The target is a bacterial protein annotated as cingulin, with the sequence: MADKNEEKRYKLWREIVKIDDKEESLQTLKRQYEQQVIHFHSEIQSIHHRMATLLALSPSSRQVIEQIESDNRTIQRQVNSYVEEELDELGKQTKKARRSFDEAREELISERNRLPWE

The starting binder is a nanobody, numbered sequentially along its chain: QVQLVESGGGLVRPGGSLRLSCAASGSTSNILAMGWYRQAPGKQRELVARITGSGRTHYADSVKGRFTISRDNAKNAVYLQMNSLKPEDTAVYYCNAGLLSVTGDEYWGQGTQVTVSS

The two are predicted to dock like this:
Amino acid sequence: MADKNEEKRYKLWREIVKIDDKEESLQTLKRQYEQQVIHFHSEIQSIHHRMATLLALSPSSRQVIEQIESDNRTIQRQVNSYVEEELDELGKQTKKARRSFDEAREELISERNRLPWE
Amino acid sequence: QVQLVESGGGLVRPGGSLRLSCAASGSTSNILAMGWYRQAPGKQRELVARITGSGRTHYADSVKGRFTISRDNAKNAVYLQMNSLKPEDTAVYYCNAGLLSVTGDEYWGQGTQVTVSS
Repeated sequence: MADKNEEKRYKLWREIVKIDDKEESLQTLKRQYEQQVIHFHSEIQSIHHRMATLLALSPSSRQVIEQIESDNRTIQRQVNSYVEEELDELGKQTKKARRSFDEAREELISERNRLPWE
Repeated sequence: QVQLVESGGGLVRPGGSLRLSCAASGSTSNILAMGWYRQAPGKQRELVARITGSGRTHYADSVKGRFTISRDNAKNAVYLQMNSLKPEDTAVYYCNAGLLSVTGDEYWGQGTQVTVSS
């Protein structure tokens, strides 16, 4: 004979499993986003390098070349800052989300453990 | 698309053992978790065991200590070792894969019959 709280315990257990699935999804998405940001940064560095090479071969005036080089350095600094800020913010948001998952899991575990075995 | 094919079901006496296998094919890189559900006649489908890509496992109370879920990521396969089988374990067993998705998309196998009877 099943006890009175068997269905409630099953449903709470399913909610705990869902929290663990969400946490797995978060870690996977975090890794995928990190990889995309790092790839973007690498591609921009490659473009920057190719531009510098082409400018060294340019017949344009010194003043024109220097302005383009200055603009390129400014863009690279902005991209570096963006990448650094994005990875830092991802870390902060991930930590906050994990705390929320931990809190939700603990509440569900406590609620399930408080159910009588009758 | 992911396709799941179960095997290993059959008729066994109480106290016996069976090993279920489920092979995943298609676009398997987004699978976050795999598991086994079962459905007895006239009952709702229930989660039996689940395993994430990181190896975290969950078991229904009714099968703890008797069933073991395992996963072979290289083969994209999940297994359920069922020991000390009871008549209450009689059901159609379904393989399930949960995907990386905002909506929590899932794929299901066709099911394999497990019958535990004298």

All structures and binding outcomes here are computed predictions, with no measured affinities behind them.

The first candidate changes the binder's Ala33 to His in CDR1 and Tyr59 to Arg in CDR2. Ala33 only grazes target Asp21, and Tyr59 lightly brushes target Trp13. The candidate ranks worse than the starting design, which remains the reference. No reliable bound arrangement emerges, so new contacts cannot be assigned, and either substitution could be responsible.

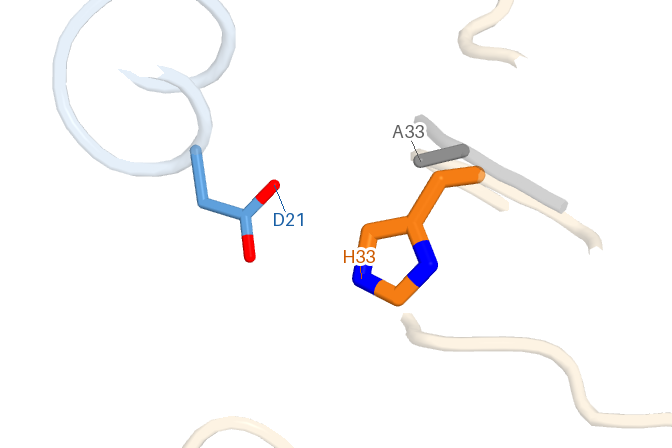
Ala33 to His beside target Asp21, with the old side chain gray, the new one orange and the target blue. In every panel, a dashed line is a polar contact in that particular model; a bond that most other predictions lack is treated as absent in the text.

The next substitution is Arg56 to Lys, in CDR2. The arginine rests against target Asp20 and forms a salt bridge with it, while lying near the like charge of target Arg105. Predicted binding is improved, and Lys56 enters the reference. Lysine keeps the same contacts, including the unfavorable neighbor. Its compact charged tip may fit better between an acid and a base, but the contacts themselves do not explain the gain.

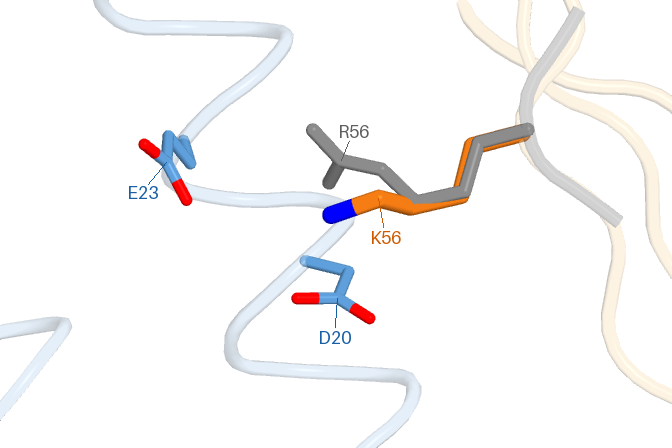
Arg56 to Lys, with target Asp20 and Glu23.

Leu32 to Phe, in CDR1, is paired with the reversion Lys56 to Arg. Leu32 lies against target Glu24 and Ser25, and Lys56 bridges to target Asp20. This candidate is a far poorer predicted binder, and its placement on the target is uncertain. Since the starting design docks with Arg56, suspicion falls on phenylalanine, whose rigid ring may not fit against the target helix as leucine does.

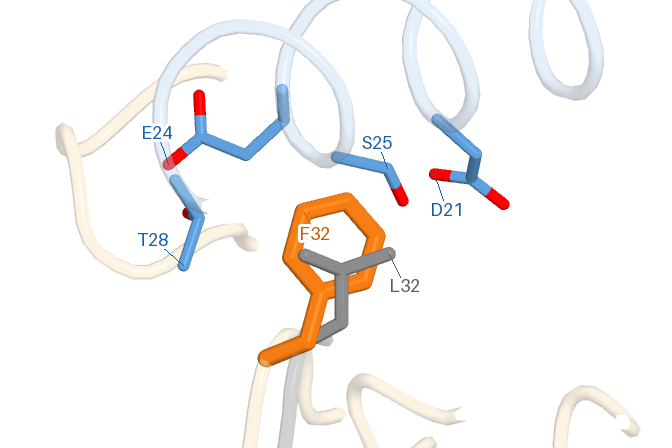
Leu32 to Phe among target Asp21, Glu24, Ser25 and Thr28.

At the same positions, Leu32 to Asn and Lys56 to Ser replace the nonpolar contact with target Glu24 and Ser25 and the charged partner of target Asp20. Predicted binding is sharply reduced, with no dependable docking. Serine cannot make a salt bridge, and asparagine offers less nonpolar surface than leucine, so either loss could matter.

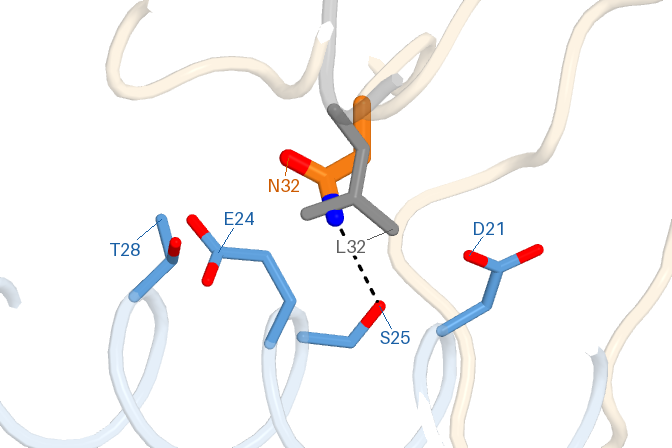
Leu32 to Asn, with target Asp21, Glu24, Ser25 and Thr28.

Another candidate combines Thr52 to Arg with Gly53 to Leu, both in CDR2. Thr52 sits against target Glu24, which Gly53 just reaches. The pair ranks much worse, and the model cannot settle on a complex. Arginine complements glutamate in charge, but two large side chains may crowd a loop that already lies close to the helix.

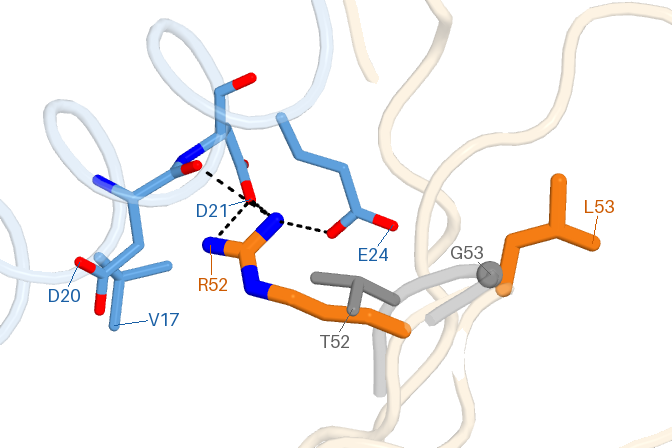
Thr52 to Arg and Gly53 to Leu, near target Val17, Asp20, Asp21 and Glu24.

Thr52 to Pro and Gly53 to Ser alter the same two neighbors of target Glu24. The combination is predicted to diminish binding greatly and yields no trustworthy pose. Bulk is a less likely cause here. Proline restricts the backbone, as does replacing glycine, so the loop may have trouble holding its shape.

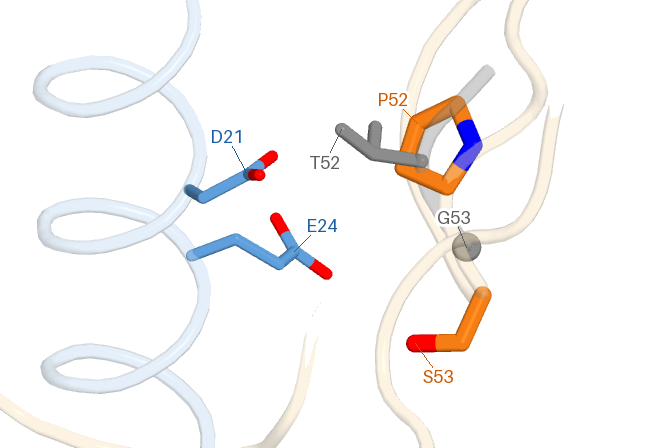
Thr52 to Pro and Gly53 to Ser, beside target Asp21 and Glu24.

Lys56 to Tyr comes next, together with Leu100 to Gln in CDR3. The lysine pairs with target Asp20, while the leucine covers target Ser25, Thr28 and Leu29. A much poorer predicted binder results, without a well-defined interface. The candidate gives up a salt bridge and makes a hydrophobic contact polar, and the two effects cannot be separated.

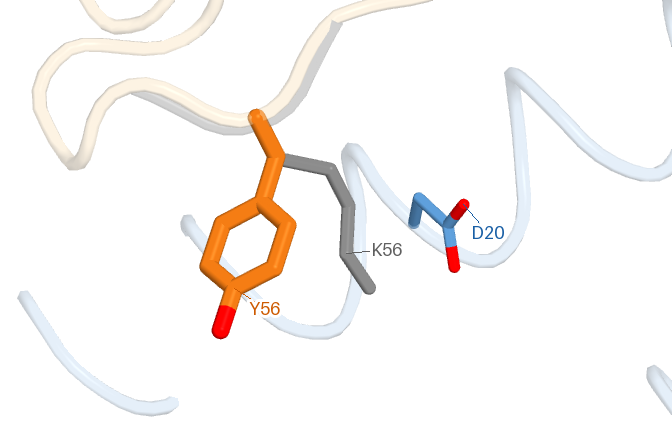
Lys56 to Tyr near target Asp20, with the variant laid onto the earlier design's pose.

Val102 to Ile adds one carbon to a CDR3 residue that has no persistent contact with the target. Predicted binding is essentially unchanged, and the reference keeps valine. Isoleucine makes no lasting contact either, so its extra nonpolar surface probably has nothing on the target to bury against.

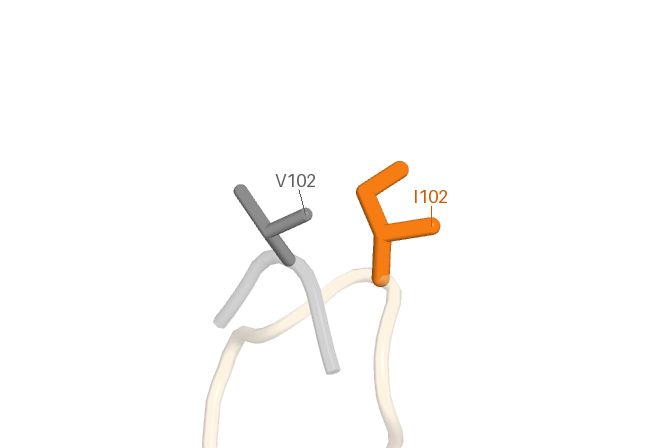
Val102 to Ile, with no target residue close enough to be drawn.

Gly53 to His is tested alone, at the position that skims target Glu24. It ranks far worse, and the binder has no convincing placement. This single substitution shows that a residue with little direct contact can still matter greatly. The imidazole ring may be hard to accommodate in the loop, although there are no new contacts to confirm this.

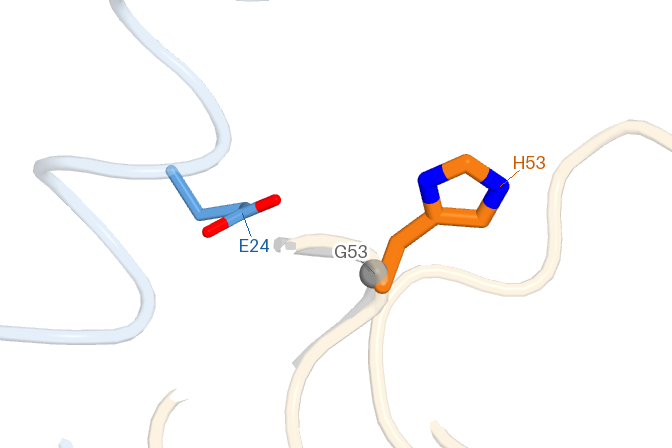
Gly53 to His beside target Glu24.

Arg50 to Tyr, in CDR2, is combined with Leu100 to Ser. Arg50 lies against target Asp21 and forms a salt bridge with it, and Leu100 meets target Ser25, Thr28 and Leu29. Predicted binding is heavily reduced, leaving the complex unresolved. Tyrosine cannot balance the aspartate's charge, and serine is small and polar for covering a leucine; both plausibly contribute.

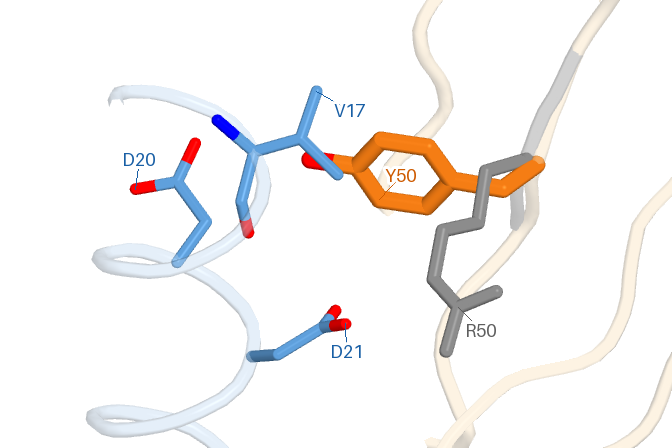
Arg50 to Tyr near target Val17, Asp20 and Asp21, with the variant superimposed on the earlier design's pose.

Thr52 to Lys and Ser54 to Lys place positive charges around target Glu24. Thr52 touches this residue, and Ser54 hydrogen-bonds to it, in part through backbone atoms. The candidate ranks far below the reference, with no credible pose. Opposite charge is apparently insufficient: long, flexible lysines may not reproduce the close fit of short hydroxyl side chains, and they may repel each other.

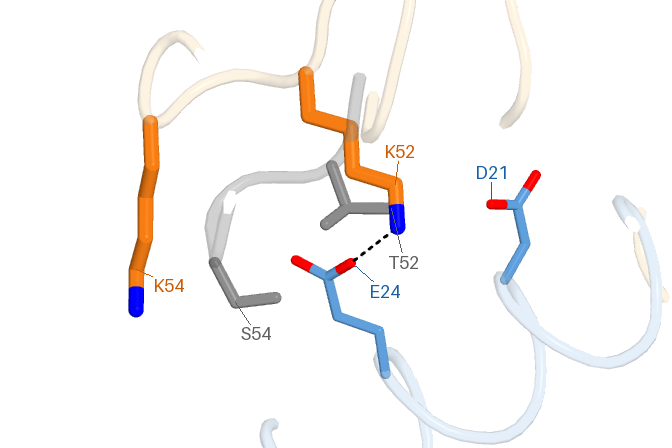
Thr52 to Lys and Ser54 to Lys, with target Asp21 and Glu24.

Gly53 to Ser is now paired with Lys56 to Arg, changing the light contact with target Glu24 and the salt bridge partner of target Asp20. The pair is predicted to weaken binding severely, and docking is uncertain. This sequence differs from the starting design only by Ser53, suggesting that even a small side chain there can be disruptive, at least alongside Arg56.

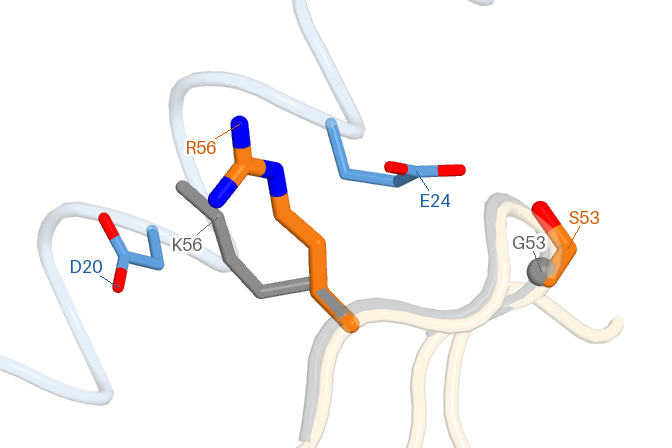
Lys56 to Arg and Gly53 to Ser near target Asp20 and Glu24, with the variant laid onto the earlier design's pose.

Ser54 to Ala and Lys56 to Glu change the residues that hydrogen-bond to target Glu24 and pair with target Asp20, respectively. This is a far poorer predicted binder, for which no clear complex forms. Alanine lacks the hydroxyl, and glutamate would face an aspartate of like charge. Any attraction to nearby target Arg105 appears not to compensate.

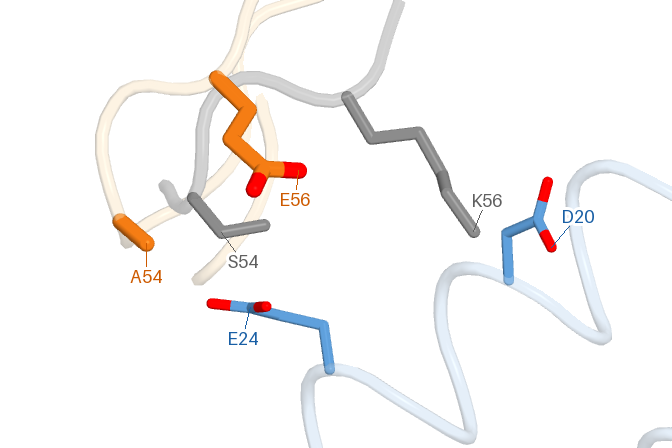
Ser54 to Ala and Lys56 to Glu, with target Asp20 and Glu24.

Gly53 to Asn accompanies Lys56 to Arg, again at the positions that brush target Glu24 and bridge to target Asp20. The candidate ranks much worse and cannot be placed reliably. It amounts to the starting design with Asn53, so asparagine seems poorly tolerated in that setting, for reasons the contacts do not reveal.

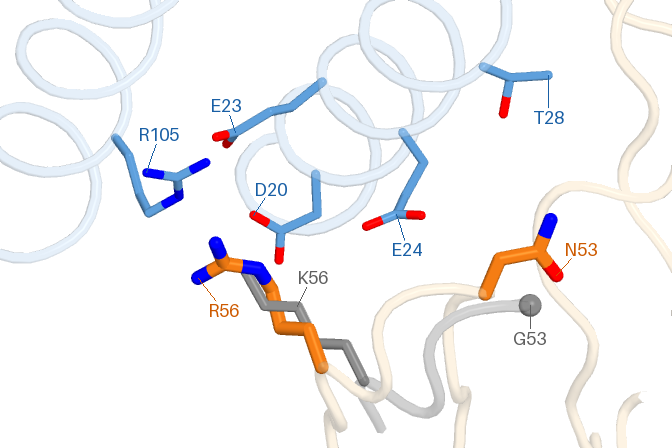
Lys56 to Arg and Gly53 to Asn, among target Asp20, Glu23, Glu24, Thr28 and Arg105.

The following candidate joins Gly53 to Asn with His58 to Asn, also in CDR2. Gly53 grazes target Glu24, while His58 contacts target Trp13, Val17 and Asp20 and hydrogen-bonds to the aspartate. Together the substitutions are predicted to boost binding, and both pass into the reference. Asn53 now lies against target Glu24 and makes a backbone hydrogen bond with it, and binder Thr52 gains a hydrogen bond to the same residue. Asn58 keeps the contacts with target Trp13 and Val17 and the bond to Asp20, though it no longer presses against that aspartate. The smaller residue at 58 may let the loop settle around the glutamate. Neither substitution can take sole credit, and the contrast with the preceding candidate suggests that Asn53 depends on what occupies positions 56 and 58.

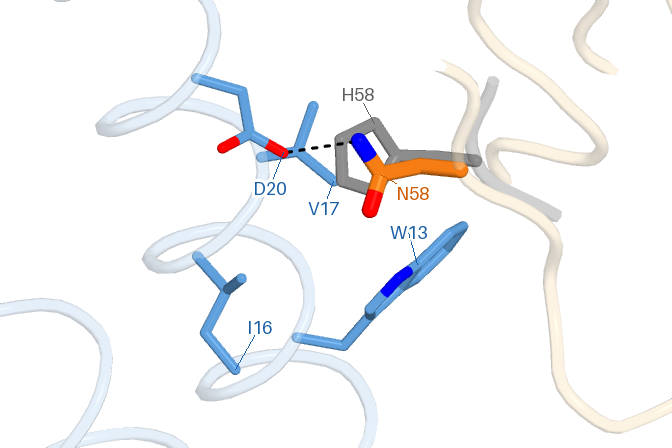
His58 to Asn, with target Trp13, Ile16, Val17 and Asp20.

Thr52 to Glu and Leu100 to Asp are made in this new reference. Thr52 touches and hydrogen-bonds to target Glu24, and Leu100 rests on target Ser25 and Leu29. Predicted binding is greatly reduced, with no secure docking. Likely causes are repulsion between the glutamates and the cost of putting a charge against the target's leucine.

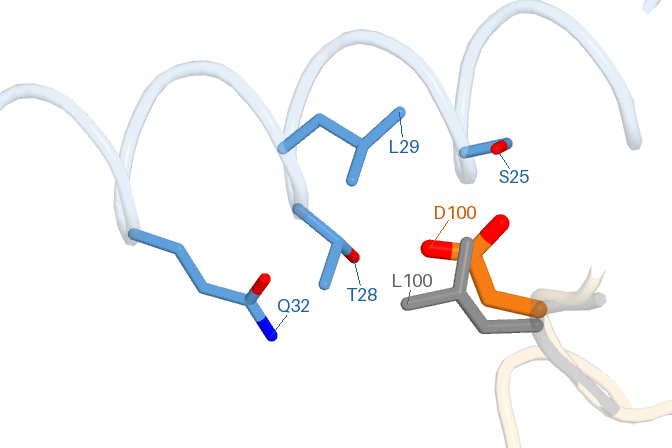
Leu100 to Asp near target Ser25, Thr28, Leu29 and Gln32, with the variant superimposed on the earlier design's pose.

Arg50 to Asp and Lys56 to Arg alter the salt bridge partners of target Asp21 and Asp20, respectively. The candidate ranks far worse and lacks a defined bound position. The charge reversal is the more likely cause, since it would turn attraction to target Asp21 into repulsion, though the reversion at 56 may add to the loss.

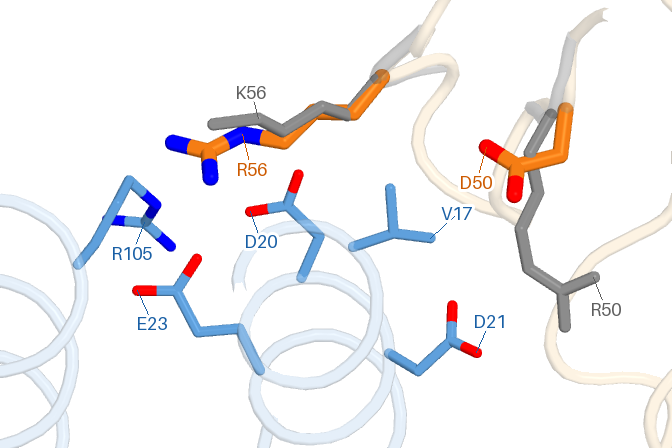
Arg50 to Asp and Lys56 to Arg near target Val17, Asp20, Asp21, Glu23 and Arg105, with the variant laid onto the earlier design's pose.

Leu32 to Ile is combined with Tyr59 to His. Leu32 contacts target Glu24, Ser25 and Thr28, whereas Tyr59 only brushes target Trp13. The result is a better predicted binder, which becomes the reference. Ile32 shifts its contacts to target Asp21 and Glu24, His59 remains marginal to Trp13, and binder Arg50 gains contact with target Val17. Isoleucine keeps the aliphatic character that phenylalanine and asparagine lack, and its different branching may seat the binder more snugly, but a contribution from His59 cannot be excluded.

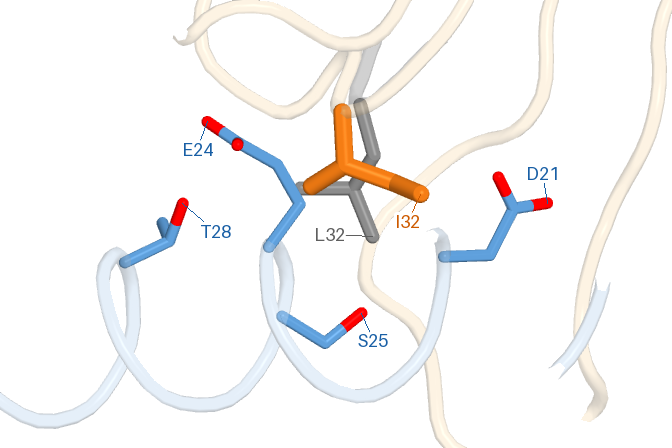
Leu32 to Ile among target Asp21, Glu24, Ser25 and Thr28.

This reference is the best design overall, carrying Leu32 to Ile, Gly53 to Asn, Arg56 to Lys, His58 to Asn and Tyr59 to His. It ranks far better than the starting design, although its predicted interface is only moderately confident.

Its sequence is: QVQLVESGGGLVRPGGSLRLSCAASGSTSNIIAMGWYRQAPGKQRELVARITNSGKTNHADSVKGRFTISRDNAKNAVYLQMNSLKPEDTAVYYCNAGLLSVTGDEYWGQGTQVTVSS

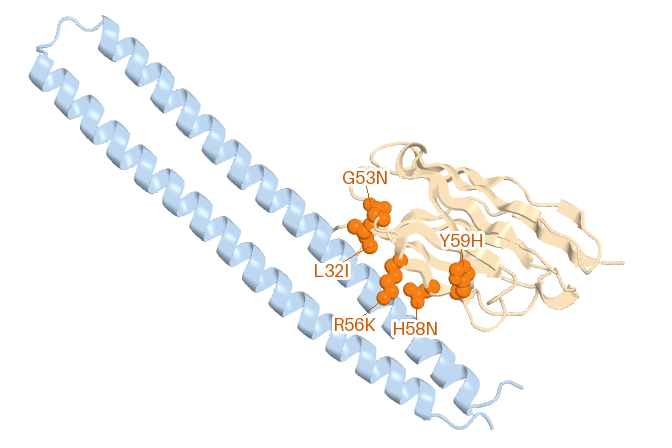
The whole final complex, with the target pale blue, the binder pale orange and side chains that differ from the start as orange spheres.

The predictions favor a binder that meets the acidic center of this helical site with well-placed positive charges and short polar groups. Binder Arg50 and Lys56 pair with target Asp21 and Asp20, with lysine preferred to arginine at 56. Binder Thr52 and Ser54 hydrogen-bond to target Glu24, and Asn53 rests against it, favored in combination with Lys56 and Asn58. On one flank, aliphatic side chains suit the surface: binder Ile32 against target Asp21 and Glu24, and Leu100 against target Ser25, Thr28 and Leu29. On the other, binder Asn58 and framework Leu47 cover target Trp13 and Val17. Untested supporting contacts include hydrogen bonds from binder Tyr37 to target Arg14 and binder Asn30 to target Gln32, and a salt bridge from binder Asp61 to target Arg112.

The predictions disfavor acidic residues facing the target's acids, loss of either central salt bridge, long side chains or proline at binder position 52, histidine at 53, an aromatic or polar residue at 32, and polar replacements for Leu100. Most of these cautions come from paired substitutions and are therefore tentative. Overall, the modelled gains come from modest changes in shape that preserve the existing charge pairs and hydrogen bonds.